# Shaping a nanobody against a ricin B lectin domain

The target is a ricin B lectin domain-containing protein from Agaricomycetes.

Target sequence: MSQIQTGRYNIVNVKQRTVATLADPNDGTPLSADTSNFVDTAKWNVTRLGNGKYQLQNVGSANYANVVSRPPVGSTVEGRNAPTQWVIQETRVRGQYTIATTDSRLFWGLIDEETGTSVELAGSATDQRNWWIFTPTR

Starting nanobody, numbered sequentially along the chain: EVQLQASGGGLVQAGGSLRLSCAASRSVEDLLVLGWYRQAPGKQRELVASILAGVSITYPDSVKGRFAISRDNAENTVYLQMNSLKPEDTAVYYCNTQRGPSTNFWGQGTQVTVSS

Each effect reported here is computed from a predicted structure of the interface, and nothing is measured.

## The CDR1 loop

What happens with D to P at position 30 of the binder?

Prediction: The change is expected to reduce affinity. Neither the starting design nor this variant can be placed reliably on the target, so contacts cannot explain the difference. D30 stays.

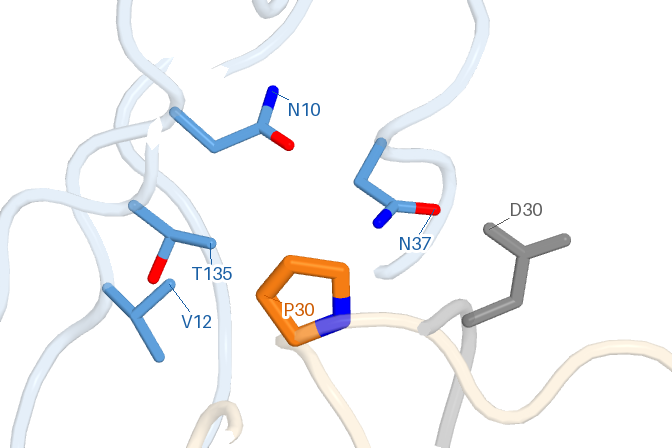
D to P at position 30, with the old binder laid onto the new pose, the old side chain in gray, the new one in orange, and target N10, V12, N37 and T135 in blue. Only one of the repeated predictions is pictured each time, with dashes for its possible hydrogen bonds; only those that persist from model to model count as bonds in the text.

How does L to I at position 32 fare?

Prediction: This variant is predicted to be advantageous and becomes the best design so far. The binder now has a well-defined pose, with its I32 resting against target N37. Isoleucine is the same size as leucine but branches closer to the backbone, which suggests that shape matters here.

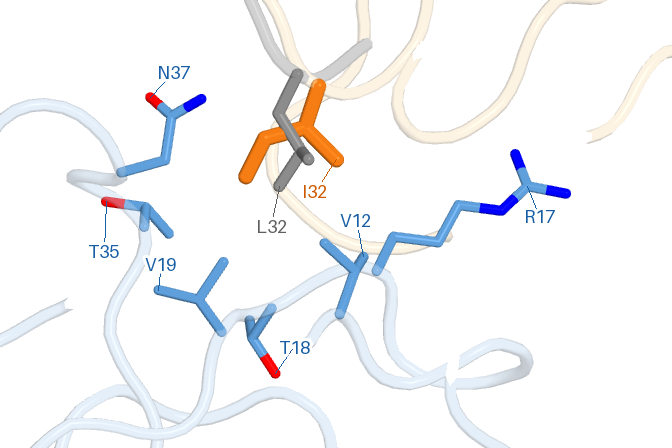
L to I at position 32, near target V12, R17, V19 and N37.

## CDR2 and neighbouring CDR1

What does S to L at position 56 do in CDR2?

Prediction: It is expected to reduce affinity. Binder S56 forms a hydrogen bond with target Q96, whereas the variant's placement is uncertain. Leucine's side chain cannot form hydrogen bonds and probably suits this polar neighbour less well, so S56 is kept.

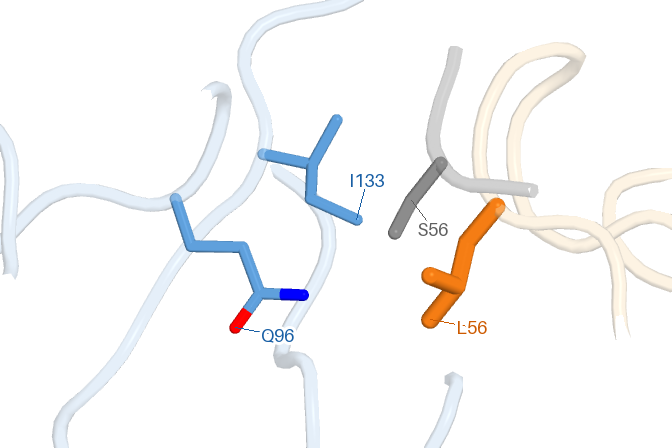
S to L at position 56, beside target Q96 and I133.

And S to E at position 56?

Prediction: Glutamate is predicted to be severely damaging, and serine again stays. The pose that holds the bond to target Q96 is no longer dependable. Glutamate can accept hydrogen bonds, so polarity alone seems insufficient; both replacements may simply be too large.

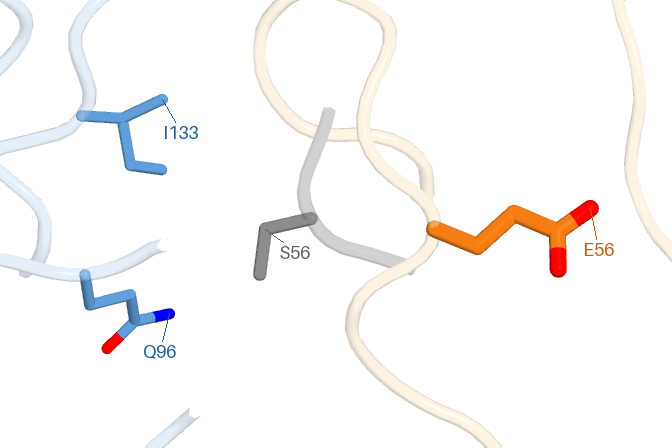
S to E at position 56, with the variant laid onto the earlier design's pose beside target Q96 and I133.

What follows from A to Q at position 53?

Prediction: The change is expected to reduce affinity sharply and is dropped. Binder A53 nestles against target V12 and I133 and makes a backbone hydrogen bond to T135. With glutamine, no clear binding arrangement emerges. A longer, polar side chain plausibly crowds a hydrophobic spot that suits a methyl group.

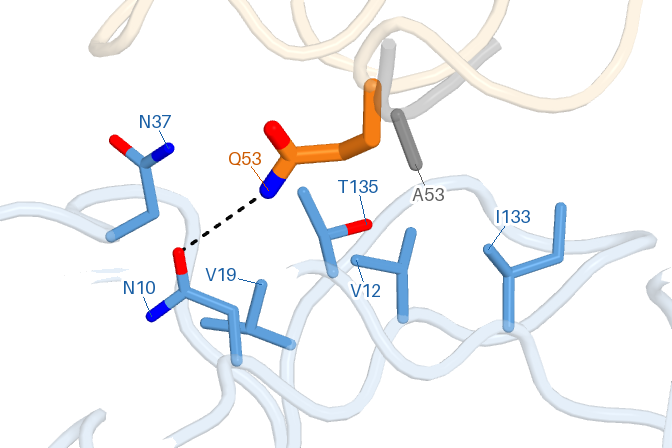
A to Q at position 53, with target residues including V12, I133 and T135.

Back in CDR1, what about I to R at position 32?

Prediction: Arginine is predicted to be highly damaging. Where binder I32 lies against target N37, the variant has no trustworthy pose. A long, charged side chain may be hard to accommodate, particularly with the target's positive R17 nearby. I32 remains.

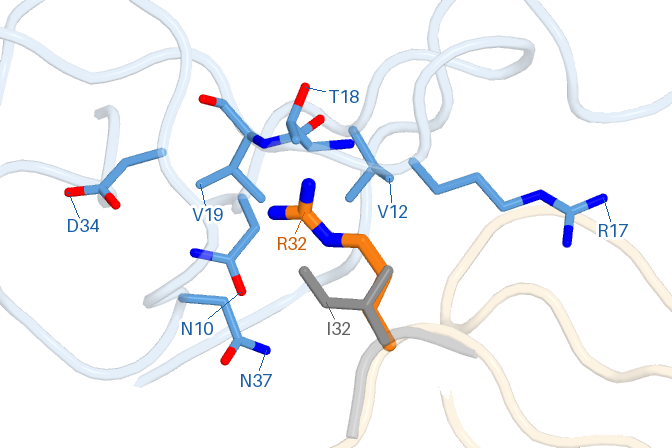
I to R at position 32, with the variant laid onto the earlier design's pose near target R17, V19, D34 and N37.

How does CDR2 respond to L to M at position 52?

Prediction: Methionine is expected to reduce affinity and is not adopted. Binder L52 contacts target V14, R17 and I133, and replacing it leaves the pose in doubt. Methionine is also hydrophobic, but its flexible, unbranched chain may fill this space less snugly.

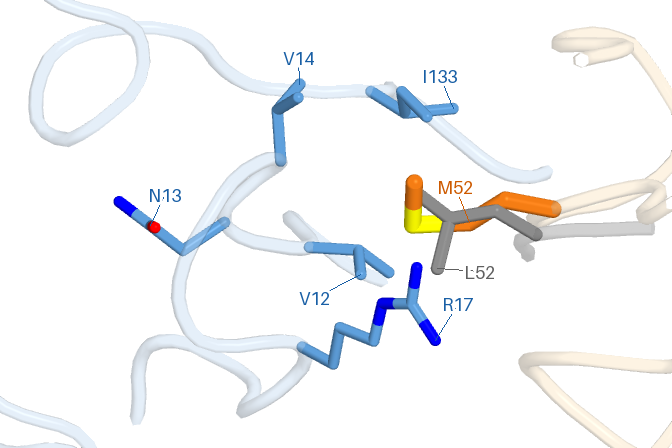
L to M at position 52, among target V12, N13, V14, R17 and I133.

What is the effect of L to E at position 52?

Prediction: This variant is predicted to be very damaging, so L52 stays. Glutamate could in principle pair with target R17, but no reliable complex appears. The likely cost is placing a charge against hydrophobic V14 and I133, where leucine otherwise sits.

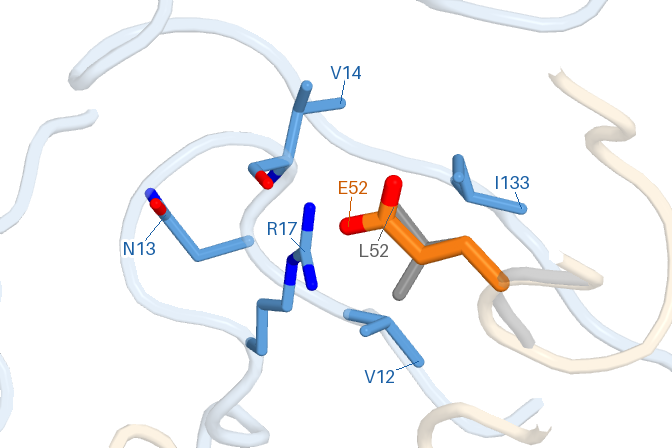
L to E at position 52, with the variant laid onto the earlier design's pose near target V14, R17 and I133.

And L to Y at position 52?

Prediction: Tyrosine is expected to reduce affinity greatly. Leucine's fit against target V14, R17 and I133 again gives way to an uncertain pose, perhaps because the ring is too bulky. L52 is retained, and its replacements together suggest a need for a compact, branched hydrophobe.

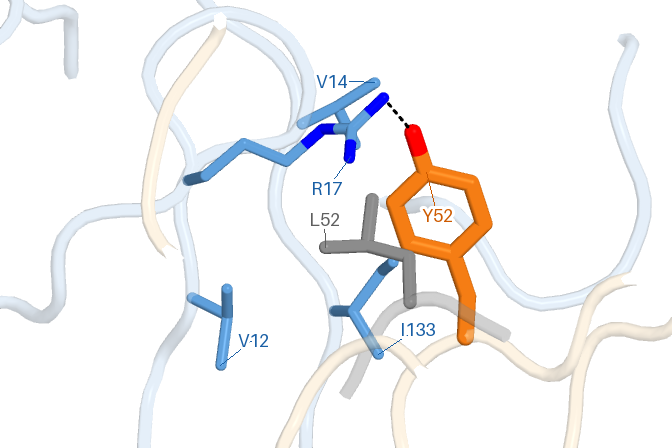
L to Y at position 52, beside target V12, V14, R17 and I133.

What comes of V to I at position 55?

Prediction: The change is expected to enhance affinity, and I55 joins I32 in the best design so far. Both valine and isoleucine lean on target I133. The extra carbon may cover that hydrophobic side chain more fully, although it reaches no new partner.

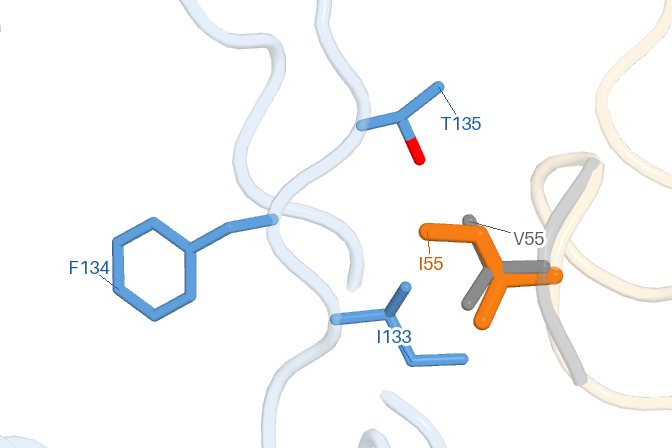
V to I at position 55, next to target I133, F134 and T135.

## The CDR3 loop

What does P to A at position 101 do?

Prediction: Alanine is predicted to be strongly advantageous and is carried forward. Binder P101 touches target Q16 and E113. A101 sits against Q16 and R17, forms a backbone-to-backbone hydrogen bond with Q16, and adds a backbone hydrogen bond to E113. Elsewhere, binder E29 gains a salt bridge with target R138.

Proline restricts the backbone and has no amide hydrogen to donate. Replacing it probably frees the loop to pair with the target's main chain.

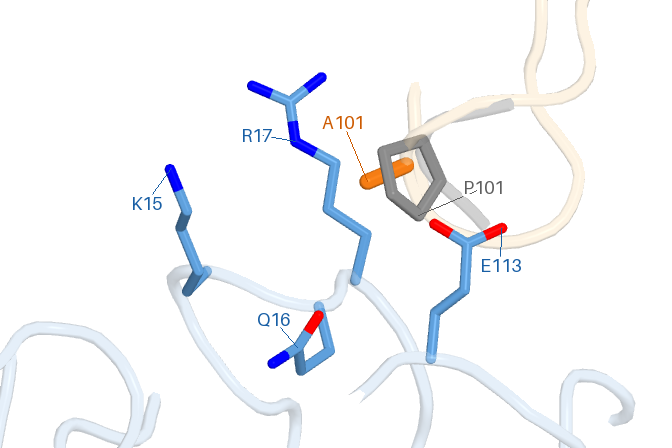
P to A at position 101, facing target K15, Q16, R17 and E113.

## Across the three loops

With I55 and A101 in place, how does I to L at position 32 fare?

Prediction: Restoring leucine is expected to reduce affinity, so I32 stays. Binder L32 keeps the contact with target N37 and also reaches V19, but binder E29 loses a backbone hydrogen bond to N37. Isoleucine may position the surrounding loop better, despite leucine's extra contact.

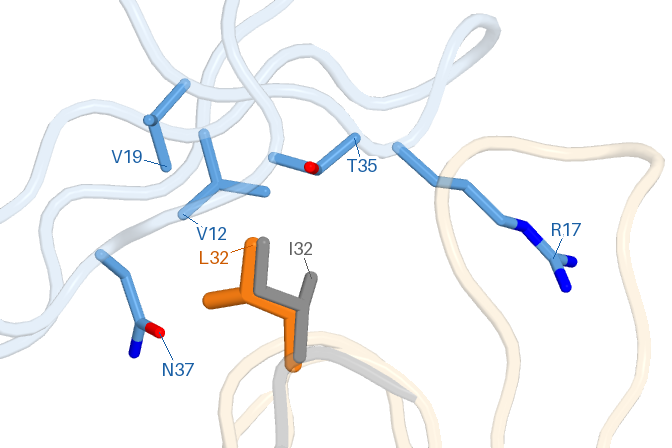
I to L at position 32, near target V12, R17, V19, T35 and N37.

What about D to Y at position 30?

Prediction: Tyrosine is expected to enhance affinity, making this the best design so far. Binder D30 contacts only target F38. Y30 lies against both N37 and F38, makes a backbone hydrogen bond to N37, and forms a hydrogen bond with R138.

Binder E29 loses its backbone bond to N37 here too, but the new contacts appear to outweigh that loss. A broad ring tipped with a hydroxyl seems well matched to this mix of aromatic and polar neighbours.

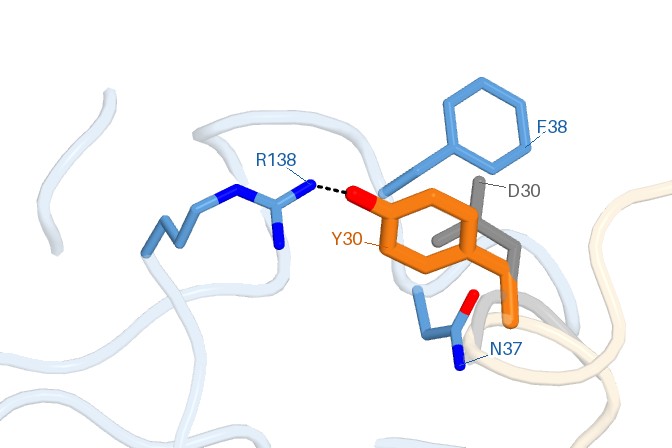
D to Y at position 30, alongside target N37, F38 and R138.

What happens now with I to V at position 55?

Prediction: The return to valine is predicted to be damaging, and I55 is kept. Either residue touches target I133, but with valine, binder L52 loses contact with target V14. The larger side chain may therefore help seat the rest of CDR2.

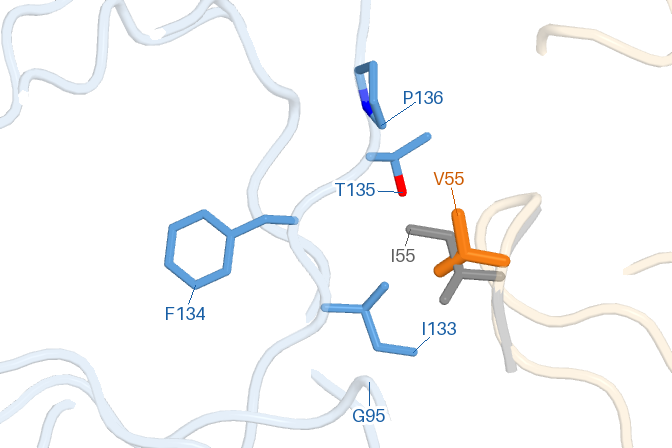
I to V at position 55, near target G95, I133, F134, T135 and P136.

How does A to R at position 101 compare?

Prediction: Arginine is predicted to be tolerated, with essentially no change, so the best design so far keeps A101. Binder R101 preserves the backbone bonds to target Q16 and E113 and the packing against Q16 and R17. It adds another hydrogen bond to Q16 and packing against E113, without evident benefit. This suggests that the backbone does most of the work here.

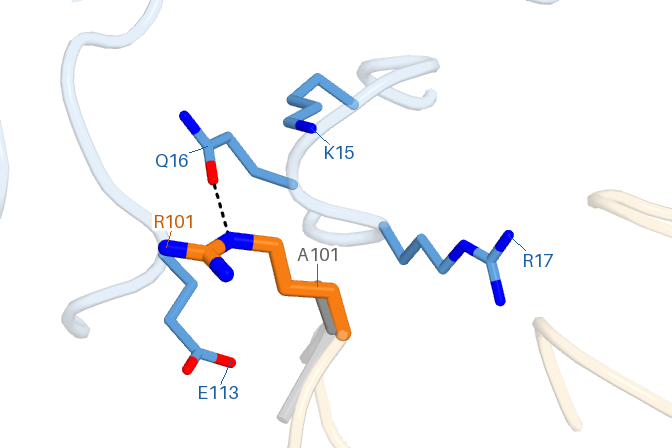
A to R at position 101, facing target K15, Q16, R17 and E113.

## The whole interface

The best design overall combines D to Y at position 30, L to I at position 32, V to I at position 55 and P to A at position 101. Together, these changes are expected to enhance affinity greatly over the start, and the interface is modelled with confidence.

Final sequence: EVQLQASGGGLVQAGGSLRLSCAASRSVEYLIVLGWYRQAPGKQRELVASILAGISITYPDSVKGRFAISRDNAENTVYLQMNSLKPEDTAVYYCNTQRGASTNFWGQGTQVTVSS

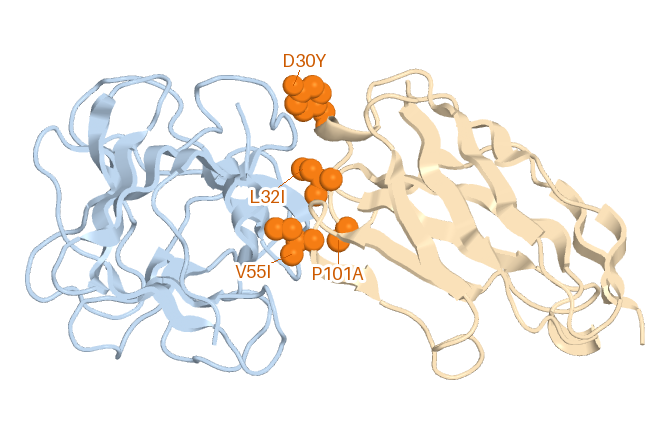
The whole final complex, with the target in pale blue, the binder in pale orange and the side chains that differ from the start as orange spheres.

## What this target wants from a binder

In CDR2, the predictions favor closely fitted nonpolar side chains against target V12, V14 and I133: leucine at binder position 52, a small alanine at 53 and isoleucine at 55. Beside them, a small, polar S56 reaches target Q96.

In CDR1, they favor I32 against target N37 and an aromatic, hydrogen-bonding Y30 against N37, F38 and R138. Binder E29 supplies a negative charge for target R138, and binder V33 touches target R17, though neither position is varied.

In CDR3, they favor a backbone at position 101 that can bond to target Q16 and E113, which alanine and arginine both provide. Binder Q98 and S102 form hydrogen bonds with target R17 and E113 respectively, and binder R99 rests on target T35; their importance is untested.

The predictions argue against proline at binder position 30 or 101, leucine or arginine at 32, and methionine, glutamate or tyrosine at 52. They also disfavor glutamine at 53, the shorter valine at 55, and leucine or glutamate at 56.